User: What is the target?

Model: It is a bacterial transcriptional regulator of the XRE family, possibly just one domain of the protein.

User: Where does the binder sit? Here are the sequences.

Target: MSRELQNSPDILARAFGDVLRSVRKERGLSQEELGDESGYHRTYVSLLERGLKSPSLQTIFQLAHALNTPPSKLLADVEGVMREMTP

Starting 74-residue minibinder: MERRWSREELEAALRESRKAIDRAWEAYLAVKKSSSSSSSSEEREEALKRALELALAEFLRLMEERARAEEEDS

Here is the predicted structure of the unmutated complex.
């Protein structure tokens, strides 16, 4: 059986990706510029934004720092998006 | 090990977890802003970073528990 039937964490990855893209665009940064600011390659930023990779704790911390936003605010936005995905 | 939480208990735990993250983040930034190259300042900064990482881990765990609980209820 595929892990898609057993894997609820995809909701977190998708929600994080949506929020990451929104905040990045709000700051006027390209994926490459966010990568440079956070220490990640543009390709990894793209995968995160598309919900194809789950962020690690360090990833969340470093991206929040690069975006100059509190981690709690970033995570609150993620929580809000997740609630919309799971009525 | 963990007992199953009601939806209200999970929501309360998530709210408290966000407050803990805010406190840890602000404490960490305060140390960063007053930065010095002394080893005791570096130790304090590292301890606060670890505390922030633990708070983030707990928040993510609670969000996964809520997602599982909602899936089972539907």
């Amino acid at each position: 059986m595929s892990r898609e039937l057993q894997n609820s964490p995809d909701i977190l990855a998708r929600a994080f990706g949506d929020v990451l893209r929104s905040v990045r665009k709000e700051r006027g940064l390209s994926q490459e510029e966010l990568g440079d600011e956070s220490g990640y390659h543009r390709t990894y930023v793209s995968l995160l934004e598309r919900g194809l990779k789950s962020p690690s704790l360090q990833t969340i911390f470093q991206l929040a720092h690069a975006l100059n936003t509190p981690p709690s605010k970033l995570l609150a936005d993620v929580e809000g998006v997740m609630r919309e995905m799971t009525p | 090990m963990e007992r199953r939480w009601s939806r209200e208990e999970l929501e309360a735990a998530l709210r408290e977890s966000r407050k803990a993250i805010d406190r840890a983040w602000e404490a960490y930034l305060a140390v960063k802003k007053s930065s010095s190259s002394s080893s005791s300042s570096e130790e304090r900064e590292e301890a606060l970073k670890r505390a922030l990482e633990l708070a983030l881990a707990e928040f993510l765990r609670l969000m996964e528990e809520r997602a599982r609980a909602e899936e089972e209820d539907s």

Model: Its two helices lie against a mostly helical surface, including the target's Leu57, Phe61, Pro71, Leu75, Glu79 and Met82. All structures and outcomes here are predictions from a model, untested by experiment.

User: What does E53F do in the binder's second helix?

Model: The mutant ranks better and becomes the working design. Glu53 only grazes the target's Leu57, whereas Phe53 packs against Leu57, Gln58 and Phe61. A ring probably suits this largely nonpolar patch better than a charge, even though the binder's Leu56 and Leu60 each lose a contact.

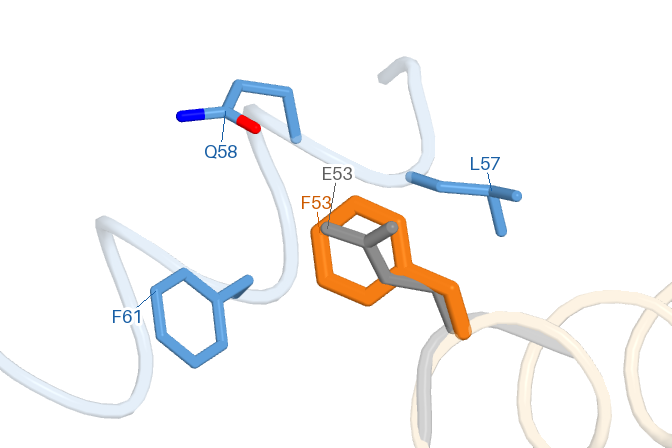
E53F beside the target's Leu57, Gln58 and Phe61, with the old side chain gray, the new one orange and target residues blue. Here and below, any dashes link polar atoms that lie close in one sampled model; the description keeps to bonds found in a majority of the models.

User: And M63D, farther along that helix?

Model: It ranks far worse, with no reliable bound structure. Met63 rests on the target's Val78, Glu79 and Met82. Aspartate would likely forfeit that packing and put a negative charge beside Glu79.

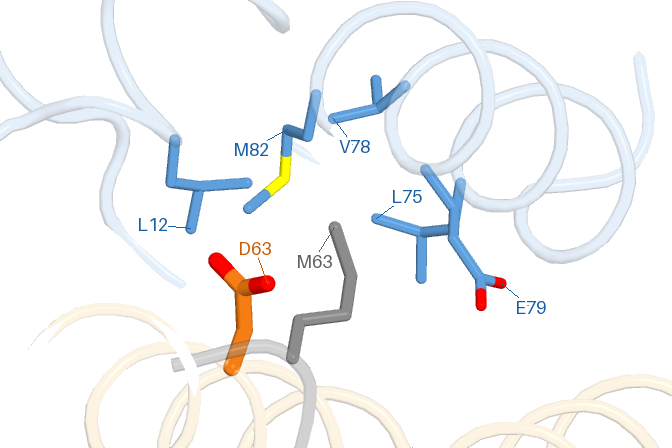
M63D near the target's Val78, Glu79 and Met82.

User: What about L56M?

Model: Computed binding goes up, so this swap is kept. Leu56 merely brushes the target, while Met56 settles against its Leu57, Pro71 and Leu75. The longer, flexible chain seems to reach this hydrophobic surface more easily. The binder's Phe59 also gains contact with the target's Glu79, while Arg66 loses its salt bridge there.

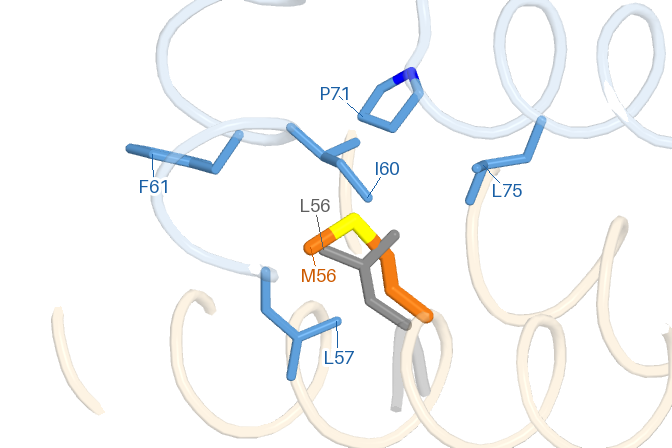
L56M among the target's Leu57, Pro71 and Leu75.

User: How do L52K and F59M fare together?

Model: The pair ranks far worse, and the binder cannot be placed with confidence. Leu52 normally lies against the target's Phe61, and Phe59 against Leu75 and Glu79. A charged lysine beside Phe61 could be costly, but the two effects cannot be separated.

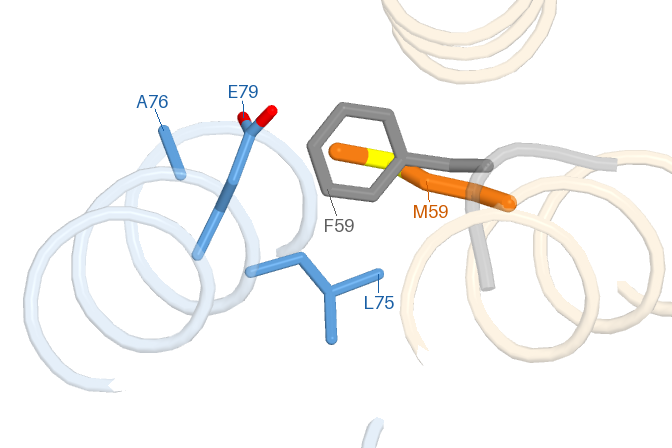
F59M near the target's Leu75, Ala76 and Glu79.

User: What happens with M63F and R68Q?

Model: Computed binding goes down. Phe63 keeps methionine's contacts with the target's Glu79 and Met82 but misses Val78, and the binder's Ala57 loses the target's Leu57. Neither residue at 68 makes steady contact. A rigid ring may fit less well at 63, though it is not tested alone.

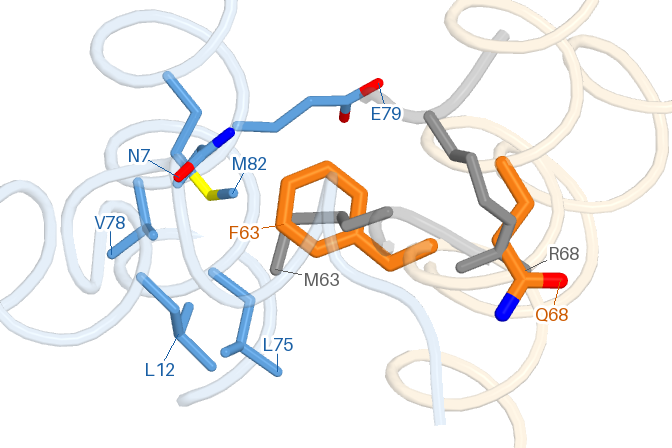
M63F and R68Q, with the target's Val78, Glu79 and Met82.

User: And L29Y with A57V, one in each helix?

Model: This mutant ranks far worse, leaving no dependable model of the complex. Leu29 has no consistent target contact, while the binder's Ala57 sits against the target's Leu57. Branched valine might crowd that spot, but the tyrosine could also be responsible.

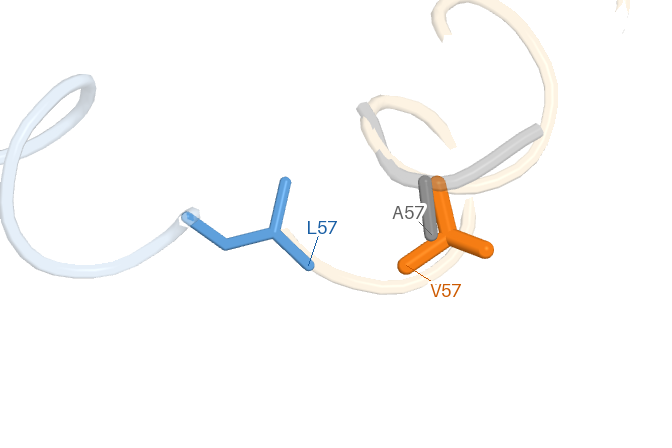
A57V beside the target's Leu57.

User: What about F59E with L60V?

Model: The ranking is about the same, so neither is adopted. Glu59 retains the contact with the target's Leu75 but brings a like charge near Glu79. Val60 only skims the target's Leu12, which Leu60 packs against. The binder's Met56 gains the target's Phe61, perhaps offsetting these changes.

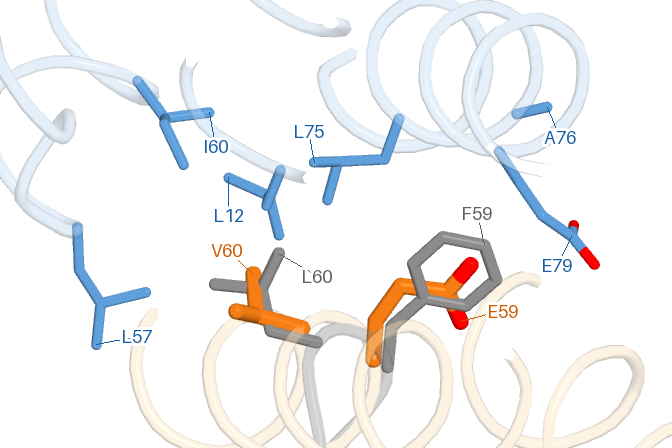
F59E and L60V near the target's Leu12, Leu75 and Glu79.

User: What does F53D do?

Model: It ranks worse. Aspartate gives up the ring's packing on the target's Leu57, Gln58 and Phe61, hardly reaching even Leu57, and the binder's Met56 loses Pro71. As with the original glutamate, an acid seems to leave this patch poorly covered.

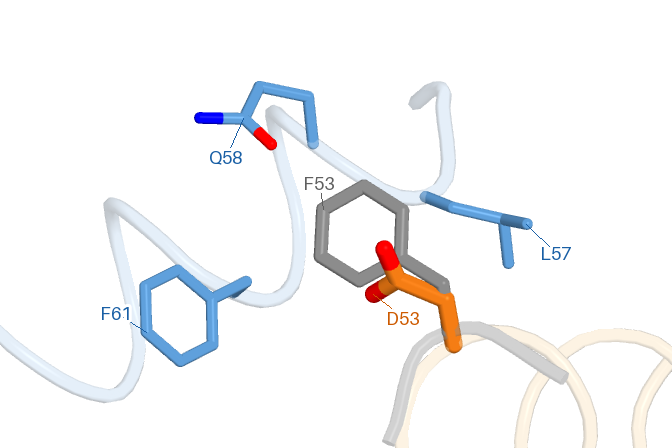
F53D with the target's Leu57, Gln58 and Phe61.

User: How does Y28Q fare, in the first helix?

Model: Computed binding hardly moves, and Tyr28 stays. Glutamine leans on the target's Phe61 as tyrosine does, and the binder's Trp25 picks up Ala64. Apparently this contact does not require a ring.

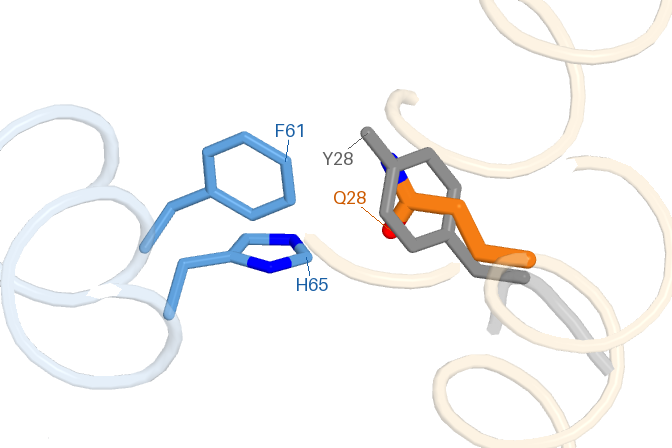
Y28Q near the target's Phe61 and His65.

User: And Y28F?

Model: It ranks level with the working design and is not kept. Phenylalanine preserves the contact with the target's Phe61, suggesting that tyrosine's hydroxyl adds little.

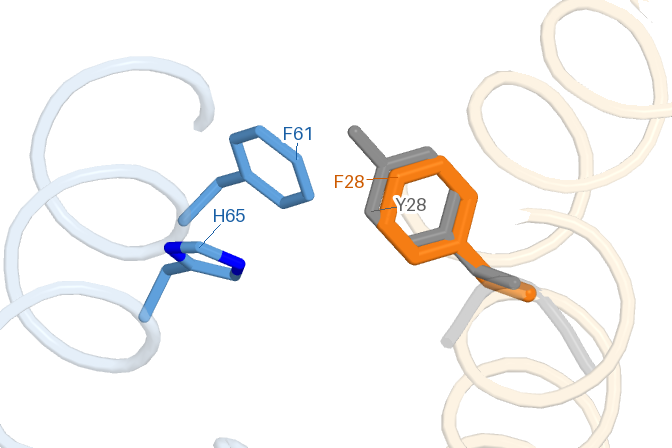
Y28F alongside the target's Phe61 and His65.

User: What about L29F, next door?

Model: The ranking is essentially unchanged, so Leu29 remains. Unlike leucine, Phe29 reaches the target's Phe61 and His65, and Trp25 gains Ala64. However, the binder's Arg18 loses its salt bridge to the target's Glu79. Extra contacts do not guarantee a better ranking.

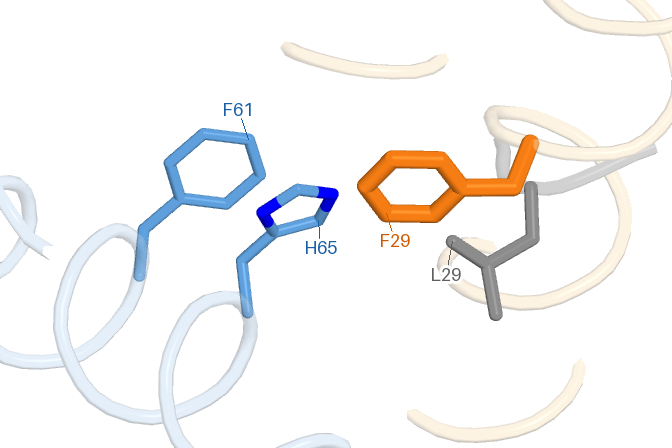
L29F next to the target's Phe61 and His65.

User: What does E11F do?

Model: Computed binding holds steady, and the swap is dropped. Glu11 pairs with the target's Arg83 but also sits near negative Glu79, whereas Phe11 makes no lasting contact. Losing an attraction and a repulsion together may even out. The binder's Arg66 also replaces Arg18 in bridging to Glu79.

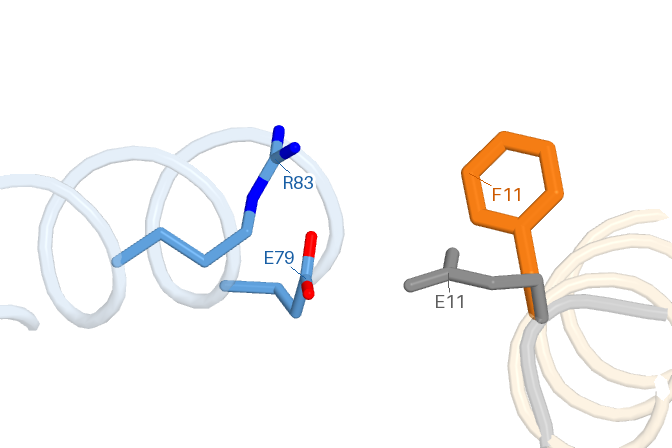
E11F with the target's Glu79 and Arg83.

User: And W25V?

Model: The mutant ranks far worse, with no trustworthy binding position. Trp25 spans the target's Phe61, His65, Pro70 and Pro71. Valine is probably much too small to cover those rings as the broad, flat indole does.

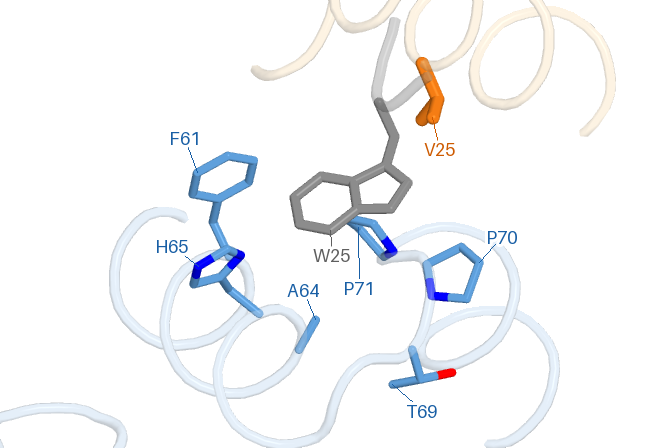
W25V near the target's Phe61, His65, Pro70 and Pro71.

User: How about Y28W with E64Y?

Model: Together they rank better, and both join the working design. Trp28 keeps the target's Phe61 and extends to His65, although the binder's Arg18 loses its bridge to Glu79. Position 64 has no steady contact before or after. The wider ring is a plausible cause, but neither swap is tested alone.

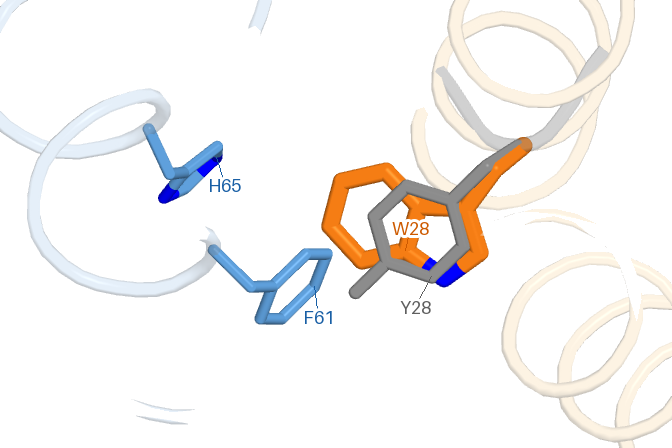
Y28W beside the target's Phe61 and His65.

User: What do E65R and A67I do?

Model: Computed binding goes up, and both are carried forward. Ile67 packs on the target's Met82 and Thr86, where alanine makes no steady contact, while position 65 stays uninvolved. The binder's Tyr64 now meets Met82, Trp25 gains Ala64, Phe59 trades Glu79 for Ala76, and Glu11 loses its charged neighbors. Added nonpolar packing may explain the gain, but the credit belongs to the pair.

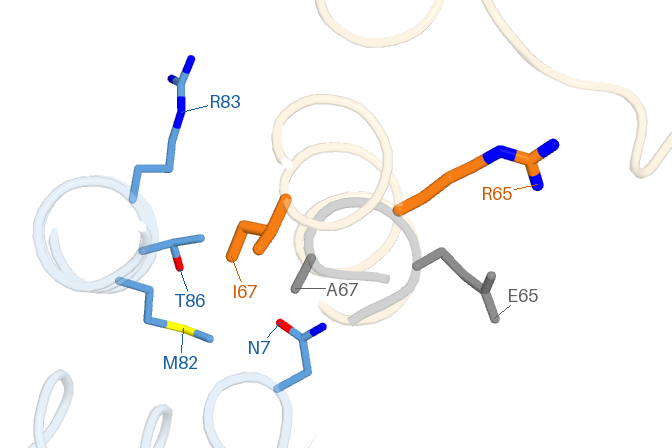
A67I and E65R, with the target's Met82, Arg83 and Thr86.

User: And R18A with V31T?

Model: There is no real change in rank, so neither is kept. Arg18 rests on the target's Ala76, whereas Ala18 just brushes Ser72. Neither valine nor threonine at 31 engages the target steadily. Arginine's packing here appears dispensable.

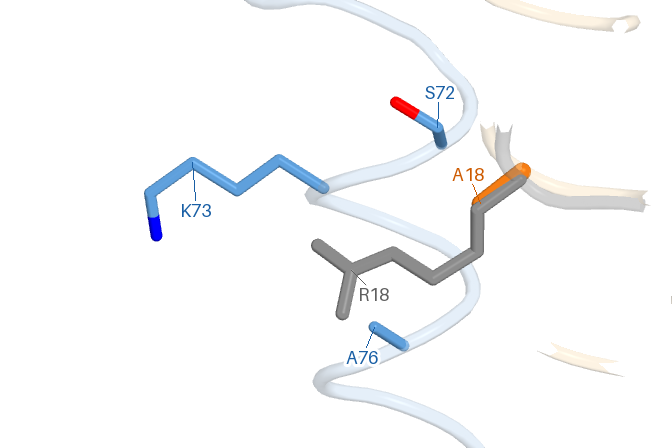
R18A near the target's Ser72, Lys73 and Ala76.

User: Which design is best overall?

Model: The one carrying Y28W, E53F, L56M, E64Y, E65R and A67I. It ranks far better than the start, and its interface is predicted with confidence.

Final sequence: MERRWSREELEAALRESRKAIDRAWEAWLAVKKSSSSSSSSEEREEALKRALFLAMAEFLRLMYRRIRAEEEDS

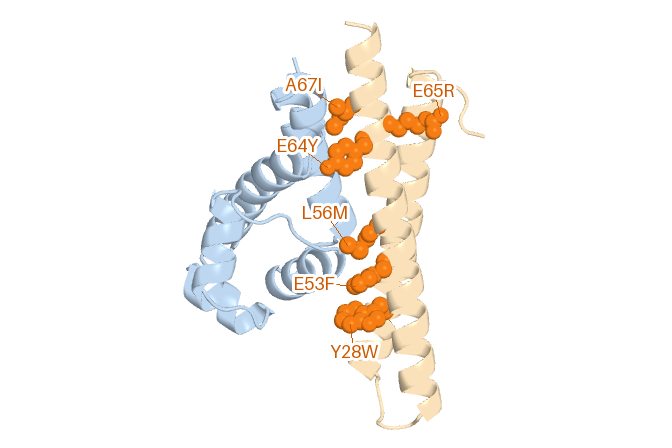
The final complex, with the target pale blue, the binder pale orange and side chains that differ from the start as orange spheres.

User: So what does this target want from a binder?

Model: The predictions favor broad nonpolar packing. Around the target's Phe61, they favor tryptophan at binder position 25 and phenylalanine at 53. Flexible methionines suit 56, against the target's Leu57, Pro71 and Leu75, and 63, against Glu79 and Met82. Trp28, Tyr64 and Ile67 widen the coverage, though each is supported only as part of a pair.

Polar contacts complete the modelled interface: the binder's Asp22 and Lys49 hydrogen-bond to the target's Ser72 and Gln58, while Arg66 and Glu70 form salt bridges with Glu79 and Arg83. Binder positions 11, 18 and 28 tolerate some change.

The predictions argue against a small residue at 25 and acids at 53 or 63. Lysine at 52, a ring at 63 and valine at 57 also call for caution, though each appears only alongside another swap.